A flat, greasy patch is easy to cover, but a greasy patch ringed with charge is not. The target here is the SusD-like N-terminal domain-containing protein from Nonlabens tegetincola, and its site is mostly helical. Leucines, isoleucines and alanines offer nonpolar surface, while arginines, lysines and glutamates sit close among them. A binder must bury oily side chains against the first group without stranding a charge or leaving a polar group unpaired.

The binder is a 65-residue minibinder that meets this site with its first and third helices. These structures and outcomes alike were computed from predicted interfaces, and none has been measured.

Target sequence: MRRAYKALDRLIDLLNKIELKEWIDSKAFTASKELLIQSTDDLDKIEPINNSGQLYYRLVAYMQLAEIEHVNPILDNETLTIIKTGTDLDANQKLVRLHAQRLTAYTALADAYQTFPLEMFPGDINYAAGANYKHTVTGNKTLFYKERAQSTALALQNAYQALKGYEQTYSLPDNSDTSKKFINL

Starting binder sequence: SEEYREEIKELFKENAVVLDEYFGVEDIKEVKKFFKDLDDDPTEENWEKFLEMLVKIIIKFLEKQ

In silico complex, binder last:
């Protein structure tokens, strides 16, 4: 029932607010901090989930898998490290991070719609409808997010190639000047 | 803070029956035991027992595939 998922959302929000040690030390919480998308709020800014913490934390394993299978093969290790841990990213690096985060989210959501009870997802879904309707909604959402993921993978590849093209052009023996001349992209 | 703890307690009280469907009877039964102990005697020890058990069942739910 949808009410139980809403109760879980508020419980998780409260656990985050009191910073309960057992929660902060949990695998779900600690694994989330190793992702491209590290909080419920961060995911909600990319793909609205009505700030559902129960959905976000159930997606953590799916987002880990999406990074391994779809994001990491497109990027080199240096770029991946920069977009995950770096501060003061330039415009090209921010674009790569944005597309990497979108690819992670769309891939994870496509997989989740095939696996999770439909009632876990916020939105305008008739949860009282019969099994045929629910199967149709699941298929439509899966396809929608798969198509967005495919488009986003191309956008990530293009952004990555543009970033590397800039680095190749401005890789001079004296590199102190080049990082600040990203051609105002 | 104590304000957030009280809200957790009230949320559990209001939703305990509905949460049975998602956590399973065995898991929620133990949390209900600690909730009753806390409600009867609100010591720091009983708060910690209730919150720890509640977190354990939430984590178990979140780790389901």
């Amino acid at each position: 029932m949808r009410r139980a998922y809403k109760a879980l959302d508020r419980l998780i929000d409260l656990l985050n607010k009191i910073e309960l040690k057992e929660w902060i030390d949990s695998k779900a919480f600690t694994a989330s901090k190793e992702l491209l998308i590290q909080s419920t709020d961060d995911l909600d800014k990319i793909e609205p989930i009505n700030n559902s913490g129960q959905l976000y934390y159930r997606l953590v394993a799916y987002m880990q898998l999406a990074e391994i299978e779809h994001v990491n093969p497109i990027l080199d290790n240096e770029t991946l490290t920069i977009i995950k841990t770096g501060t003061d990213l330039d415009a090209n690096q921010k674009l790569v991070r944005l597309h990497a985060q979108r690819l992670t989210a769309y891939t994870a959501l496509a997989d989740a719609y095939q696996t999770f009870p439909l009632e876990m997802f916020p939105g305008d879904i008739n949860y009282a409808a019969g099994a045929n309707y629910k199967h149709t909604v699941t298929g439509n959402k899966t396809l929608f997010y798969k198509e967005r993921a495919q488009s986003t993978a191309l956008a990530l590849q293009n952004a990555y190639q543009a970033l590397k093209g800039y680095e190749q052009t401005y890789s001079l023996p004296d590199n102190s000047d080049t990082s600040k001349k990203f051609i105002n992209l | 803070s104590e304000e957030y703890r009280e809200e957790i307690k009230e949320l559990f009280k209001e939703n305990a029956v509905v949460l049975d469907e998602y956590f399973g009877v065995e898991d929620i039964k133990e949390v209900k035991k600690f909730f009753k102990d806390l409600d009867d005697d609100p010591t720091e020890e009983n708060w910690e027992k209730f919150l720890e058990m509640l977190v354990k069942i939430i984590i178990k739910f979140l780790e389901k595939q």

Each design below changed two binder residues in the parent sequence, meaning the highest-ranked sequence up to that point. A design that ranked higher became the new parent; otherwise the parent stayed as it was. In the starting model, binder helix 1 ran along target residues from Met1 to Ile18, and binder helix 3 covered Leu8, Ile12, Leu20, Trp23 and their neighbors.

### Design 1: positions 61 and 65

The replacements were Phe61 to Trp, near the end of binder helix 3, and Gln65 to Ser, at the chain's last residue. Computed binding stayed about level, so the parent sequence was kept.

Phe61 had rested against the target's Leu8. Trp61 left that leucine and reached the target's Tyr5, Gln54, Arg58 and Met120 instead. Gln65 had only grazed the target around Arg58, and Ser65 made no lasting contact. The larger aromatic surface probably found new partners about as useful as the one it gave up.

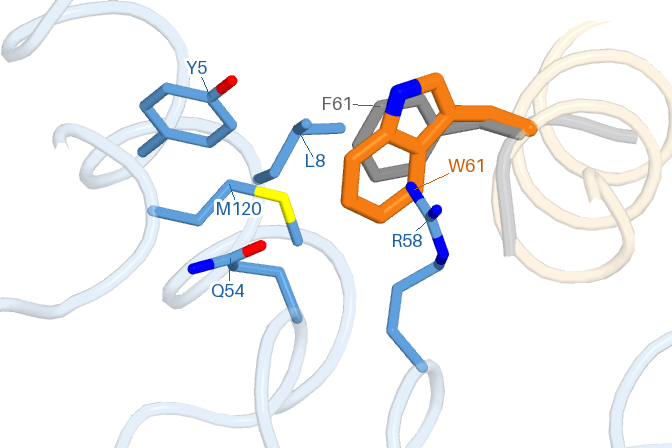
Binder Phe61 to Trp, with the old side chain in gray, the new one in orange, and target residues Tyr5, Leu8, Gln54, Arg58 and Met120 in blue. In every panel, a dashed line is a polar contact in that particular model; the text goes by what most predictions agree on, which may be fewer bonds.

### Design 2: positions 52 and 59

Two replacements on binder helix 3, Glu52 to Lys and Ile59 to Phe, were made together. The design ranked lower than the parent sequence, which was retained.

Glu52 had sat near the target's Glu22, two negative charges side by side. Lys52 still touched Glu22, now with the opposite charge. Ile59 had nestled against the target's Trp23 and Ser26; Phe59 kept Ser26, lost Trp23 and moved onto Ala28. Elsewhere, binder Tyr22 lost its hydrogen bond to the backbone of the target's Met1. The bulk of Phe59 may have disturbed the fit, though the pairing leaves each replacement's share unknown.

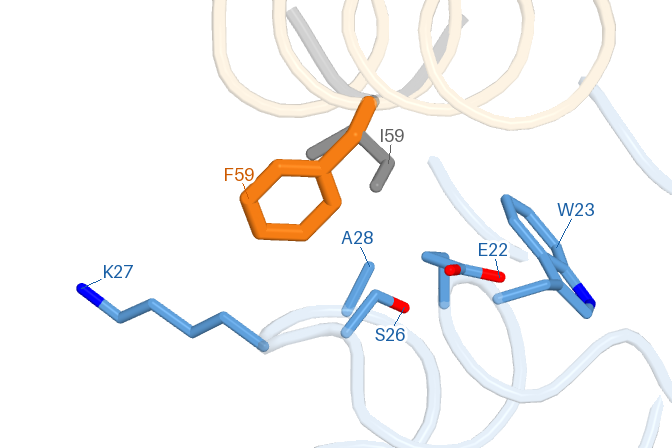
Binder Ile59 to Phe, shown with target residues Glu22, Trp23, Ser26, Lys27 and Ala28.

### Design 3: positions 55 and 64

Here Val55 became Arg in the middle of binder helix 3, and Lys64 became Asp in the tail that follows it. The modelled interface deteriorated badly, and the parent sequence did not change.

Val55 had been in contact with the target's Leu15, Leu20, Glu22 and Trp23, a largely nonpolar setting. The backbone of Lys64 had hydrogen-bonded with the target's Arg58. In the new model neither residue could be placed reliably, so the replacement contacts cannot be described. A plausible reason for the fall is that Arg55 brought a charge into oily surroundings, but Asp64 changed at the same time.

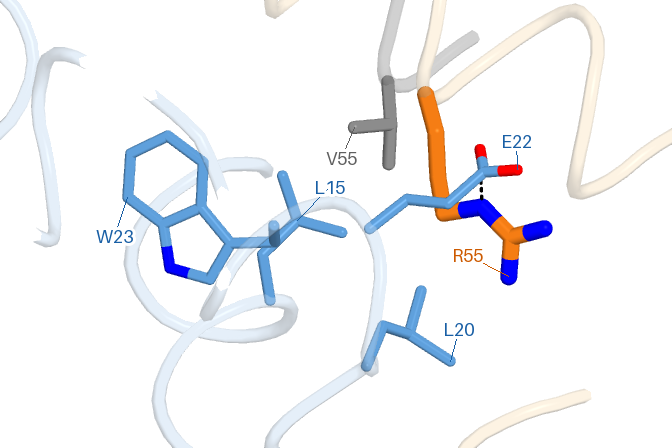
Binder Val55 to Arg, shown with target residues Leu15, Leu20, Glu22 and Trp23.

### Design 4: positions 22 and 65

Tyr22 to Leu, toward the end of binder helix 1, was joined by Gln65 to Ser at the tail. This pair came out ahead in the prediction, and both replacements were carried into the new parent sequence.

Tyr22 had touched the target's Met1, Ala4 and Tyr5, and its side chain had hydrogen-bonded to the backbone of Met1. Leu22 gave up that bond, kept all three neighbors and added the target's Leu8. Position 65 merely skimmed Arg58 before and after. A fully nonpolar side chain probably suited this nonpolar neighborhood better, though the gain belongs to the pair.

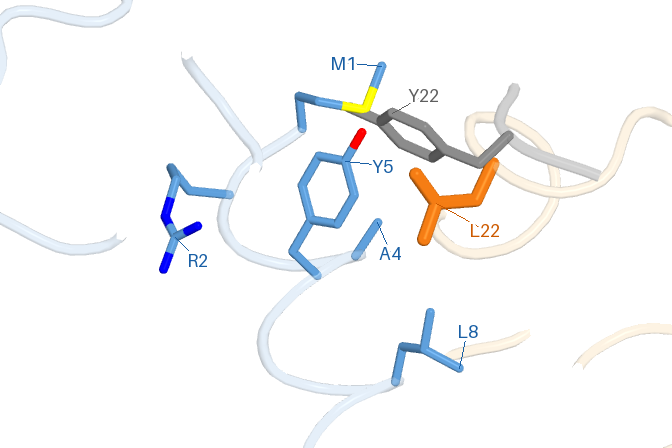
Binder Tyr22 to Leu, shown with target residues Met1, Arg2, Ala4, Tyr5 and Leu8.

### Design 5: positions 48 and 58

Glu48 to Met and Ile58 to Val, both on binder helix 3, were tested next. Against the parent sequence, the design was neither clearly ahead nor behind, and nothing was carried forward.

Glu48 had made no lasting contact with the target; Met48 settled against the target's Leu20. Ile58 had touched the target's Leu8, Leu11 and Ile12, and Val58 held all three while adding Leu15. Isoleucine and valine are both compact and nonpolar, which likely explains why that contact surface survived. The extra contacts brought no clear gain in the ranking.

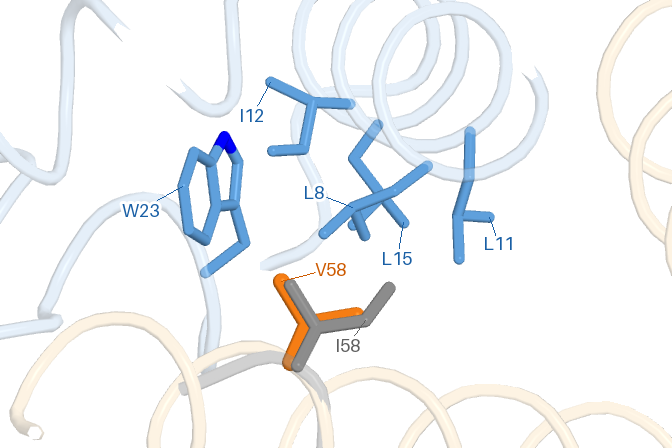
Binder Ile58 to Val, shown with target residues Leu8, Leu11, Ile12, Leu15 and Trp23.

### Design 6: positions 52 and 55

On binder helix 3, Glu52 was changed to Lys and Val55 to Ala. Computed binding went up, and the parent sequence now took on both replacements.

Glu52 had faced the target's Glu22 with matching negative charge, whereas Lys52 lay against Glu22 with a positive one. Val55 had been in firm contact with the target's Leu15, Leu20, Glu22 and Trp23; the smaller Ala55 only brushed the first three. Binder Glu63 gained a side-chain hydrogen bond to the backbone of the target's Ala28. Removing the charge clash is a likely contributor, but no design here separated it from the change at position 55.

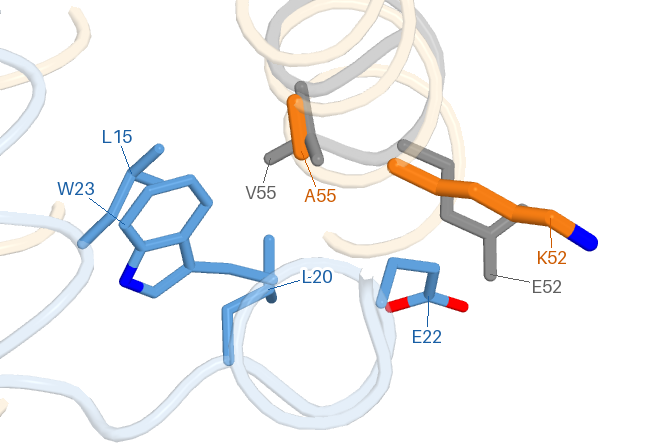
Binder Val55 to Ala and Glu52 to Lys, shown with target residues Leu15, Leu20, Glu22 and Trp23.

### Design 7: positions 8 and 11

Ile8 to Tyr and Leu11 to Trp enlarged two side chains on binder helix 1. The design fell behind the parent sequence in the prediction, so neither replacement was kept.

Tyr8 stayed on the target's Leu14, as Ile8 had. Trp11 kept Leu11's contacts with the target's Arg10 and Leu11 and added Ala7. Lys52 even formed a salt bridge with the target's Glu22. Against this, binder Glu7 lost its contact with Leu14, and binder Asn15 lost Ala7. The added bulk may have pushed neighboring residues out of place.

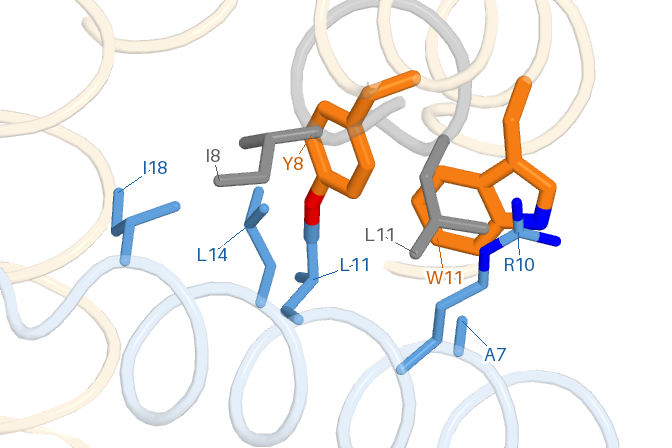
Binder Leu11 to Trp and Ile8 to Tyr, shown with target residues Ala7, Arg10, Leu11, Leu14 and Ile18.

### Design 8: positions 7 and 15

This design carried Glu7 to Trp and Asn15 to Gly, both on binder helix 1. It ranked lower, leaving the parent sequence in place.

Glu7 had formed a salt bridge with the target's Arg10 and touched Leu14. Trp7 lay against Arg10 and Leu11 but could not supply the negative charge. Asn15 had hydrogen-bonded with the target's Arg3 and touched Ala7; Gly15, with no side chain to offer, held neither. Losing polar partners for two target arginines is a reasonable explanation for the drop.

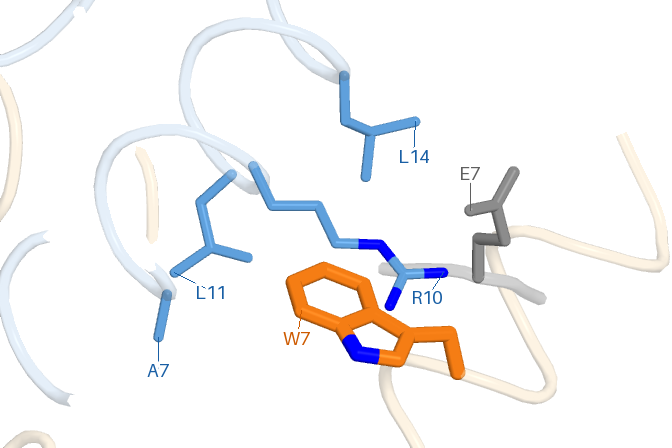
Binder Glu7 to Trp, shown with target residues Ala7, Arg10, Leu11 and Leu14.

### Design 9: positions 55 and 59

Ala55 went back to Val, and Ile59 was changed to Tyr, both on binder helix 3. Computed binding dropped sharply, and the parent sequence stood.

Val55 recovered firm contact with the target's Leu15, Glu22 and Trp23, where Ala55 had only brushed its neighbors. Tyr59, however, left the target's Trp23 and Ser26 for Lys27 and Ala28. Binder Glu63 also lost its hydrogen bond to the backbone of Ala28. The larger, more polar Tyr59 probably fitted poorly where Ile59 had been, yet the return to Val55 may have contributed too.

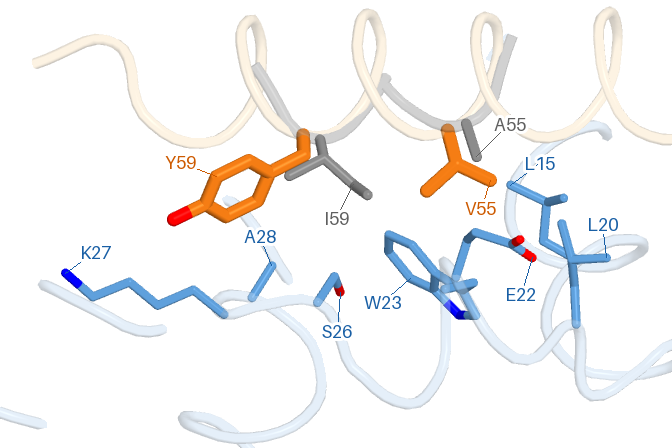
Binder Ile59 to Tyr and Ala55 to Val, shown with target residues Leu15, Leu20, Glu22, Trp23, Ser26, Lys27 and Ala28.

### Design 10: positions 4 and 61

Tyr4 to Phe, near the start of binder helix 1, was paired with Phe61 to Tyr on helix 3. The ranking hardly moved, and the parent sequence was left alone.

Phe4 touched the same target residues as Tyr4: Leu14, Lys17 and Ile18. Tyr61 stayed on the target's Leu8 and gained both contact and a hydrogen bond with Arg58. Meanwhile, binder Lys64 came near Arg58, placing two positive charges close together. At both positions the aromatic ring was preserved, which may be why so little changed.

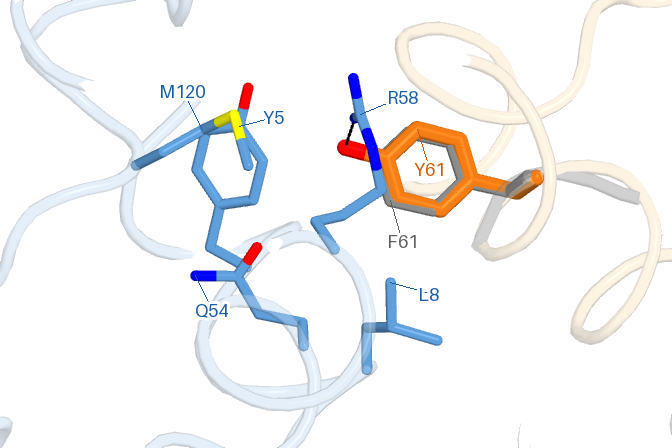
Binder Phe61 to Tyr, shown with target residues Tyr5, Leu8, Gln54, Arg58 and Met120.

### Design 11: positions 8 and 59

The replacements were Ile8 to Trp on binder helix 1 and Ile59 to Arg on helix 3. The modelled interface became much worse, so the parent sequence was retained.

Trp8 spread over the target's Leu11, Leu14, Leu15 and Ile18, where Ile8 had touched only Leu14. Arg59 remained against Trp23 and Ser26, just as Ile59 had. Binder Glu7 lost its salt bridge with the target's Arg10. More contact therefore did not mean a better ranking; a charged side chain in place of an oily one at position 59 may have been costly.

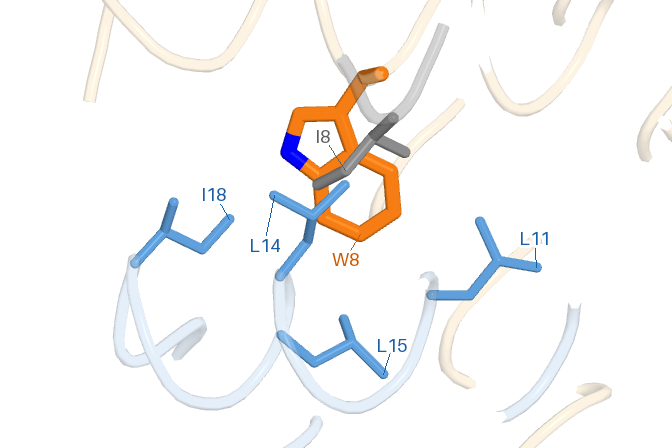
Binder Ile8 to Trp, shown with target residues Leu11, Leu14, Leu15 and Ile18.

### Design 12: positions 8 and 22

Binder helix 1 received Ile8 to Thr and Leu22 to Ile. The prediction put this design about even with the parent sequence, which was not altered.

Thr8 made only light contact with the target's Leu11, Leu14 and Ile18, a weaker hold than Ile8 had on Leu14. Ile22 reproduced Leu22's contacts with the target's Ala4, Tyr5 and Leu8. Binder Glu7 lost its salt bridge with Arg10, while binder Glu21 gained a side-chain hydrogen bond to the backbone of Met1. Leucine and isoleucine are equally oily and similar in size, which fits the steady contacts at position 22.

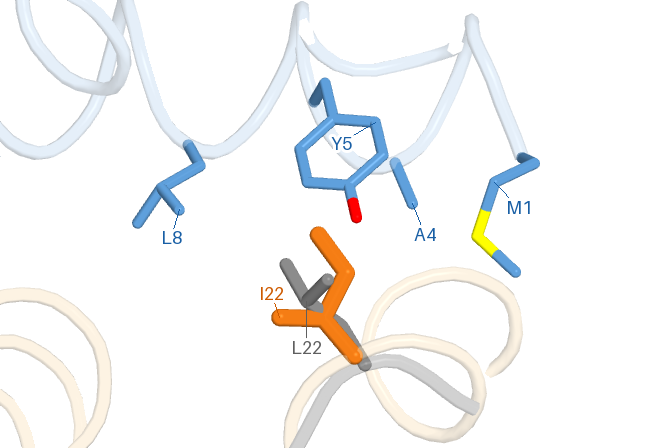
Binder Leu22 to Ile, shown with target residues Met1, Ala4, Tyr5 and Leu8.

### Design 13: positions 59 and 64

Ile59 to Leu on binder helix 3 and Lys64 to Arg in the tail were both conservative replacements. The design nevertheless ranked lower, and the parent sequence remained.

Leu59 touched the target's Trp23 and Ser26, exactly as Ile59 had. Arg64, like Lys64, only skimmed the target's Arg58. Binder Glu63 lost its hydrogen bond to the backbone of Ala28, while Glu21 gained one to the backbone of Met1. These contacts do not clearly account for the decline.

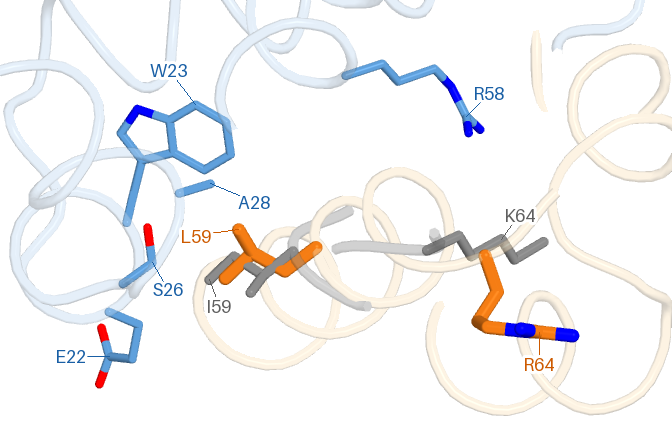
Binder Ile59 to Leu and Lys64 to Arg, shown with target residues Glu22, Trp23, Ser26, Ala28 and Arg58.

### Design 14: positions 7 and 15

Glu7 to Tyr and Asn15 to Ile were introduced on binder helix 1. Computed binding went down, and neither replacement entered the parent sequence.

Tyr7 held no lasting contact, so Glu7's salt bridge with the target's Arg10 and its touch on Leu14 both disappeared. Binder Glu14 took up a salt bridge with Arg10 in its place. Ile15 kept the target's Ala7 and added Leu11, but lost Asn15's hydrogen bond with Arg3. Nonpolar contact probably did not make up for the lost polar pairing.

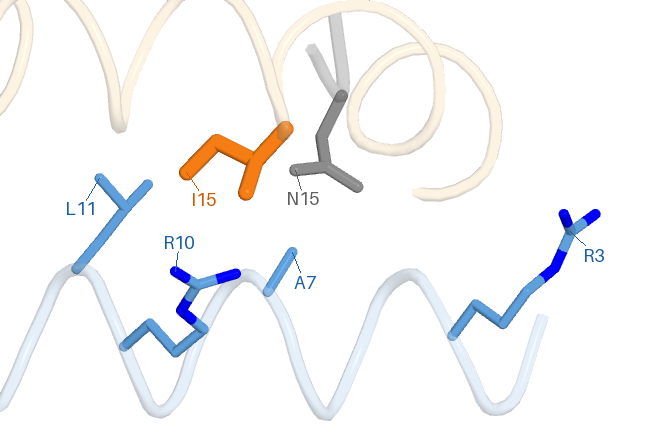
Binder Asn15 to Ile, shown with target residues Arg3, Ala7, Arg10 and Leu11.

### Design 15: positions 4 and 22

Tyr4 to Trp and Leu22 to Tyr changed both ends of binder helix 1, the second restoring the starting residue. The design came out behind, so the parent sequence kept Tyr4 and Leu22.

Trp4 held only the target's Ile18, giving up Leu14 and Lys17. Tyr22 retained Ala4 and Tyr5 but lost Leu8. The bulkier Trp4 may have fitted less well, and the more polar Tyr22 may also have cost something; the design cannot apportion the loss.

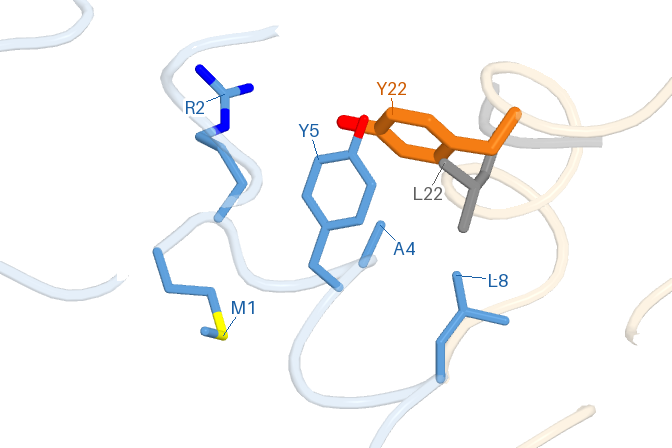
Binder Leu22 to Tyr, shown with target residues Met1, Arg2, Ala4, Tyr5 and Leu8.

### Design 16: positions 8 and 19

Ile8 to Arg and Leu19 to Phe were made together on binder helix 1. This design ranked far lower, and the parent sequence was unchanged.

Arg8 stayed near the target's Leu14, touched Arg10 and hydrogen-bonded through its side chain to Arg10's backbone. Phe19 made firm contact with the target's Ala7 and Leu11, which Leu19 had only grazed. Bringing a positive charge beside Arg10 was probably unfavorable, although the larger Phe19 may have added to the loss.

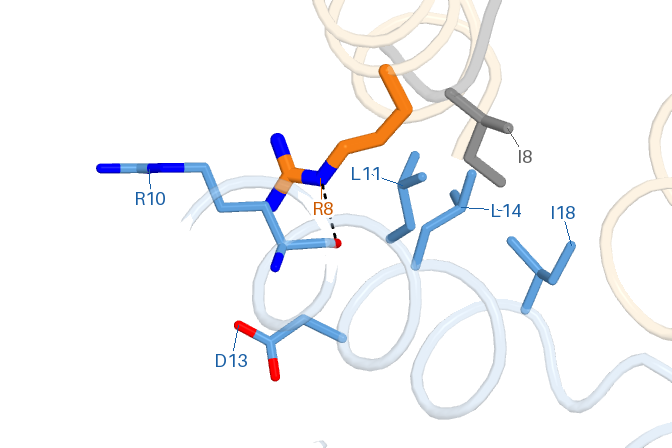
Binder Ile8 to Arg, shown with target residues Arg10, Leu11, Asp13, Leu14 and Ile18.

### The final sequence

The highest-ranked sequence was the parent established by Design 6. It differed from the start by four replacements: Tyr22 to Leu, Glu52 to Lys, Val55 to Ala and Gln65 to Ser. Its predicted interface was modelled with confidence and ranked far higher than the starting one.

Final binder sequence: SEEYREEIKELFKENAVVLDELFGVEDIKEVKKFFKDLDDDPTEENWEKFLKMLAKIIIKFLEKS

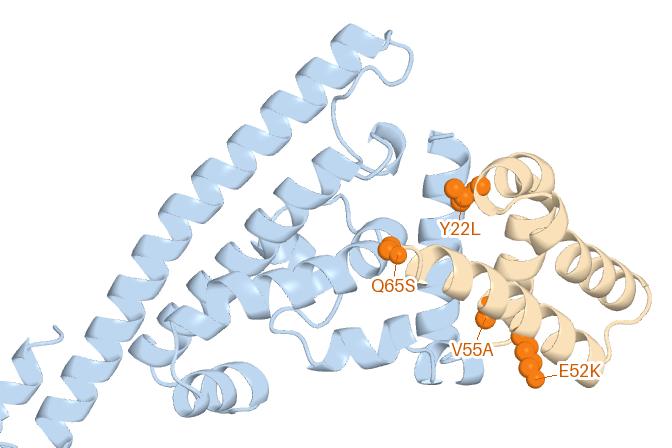
The whole final complex, with the target in pale blue, the binder in pale orange, and the side chains that differ from the start as orange spheres.

### What this target wants from a binder

The predictions favored oily side chains of moderate size against the target's nonpolar surface. Position 22 suited Leu, with Ile about equal in its pair. Position 58 accepted Ile or Val. At position 59, Ile was never improved upon: Phe, Tyr, Arg and Leu all appeared in lower-ranked pairs. Position 8 favored Ile; Thr was tolerated in its pair, while designs with Tyr, Trp or Arg fell. Positions 4 and 61 called for an aromatic ring, with Tyr and Phe interchangeable in the pair that tested both.

Polar partners mattered around the target's charges. Glu7 faced Arg10 and Asn15 faced Arg3, and both designs that replaced them together ranked lower. Lys52 suited Glu22 on charge grounds, though it appeared in one lower-ranked pair and one higher-ranked pair. Ala55 belonged to the higher-ranked pair, and Arg55 to a much lower one.

What the predictions advised against was a charge placed in oily surroundings, extra bulk where a compact residue already fitted, and the loss of a polar partner for an arginine. Counting contacts was a poor guide, since several lower-ranked designs gained them. Because every design changed two residues, these remain lessons about pairs, and each would need testing alone.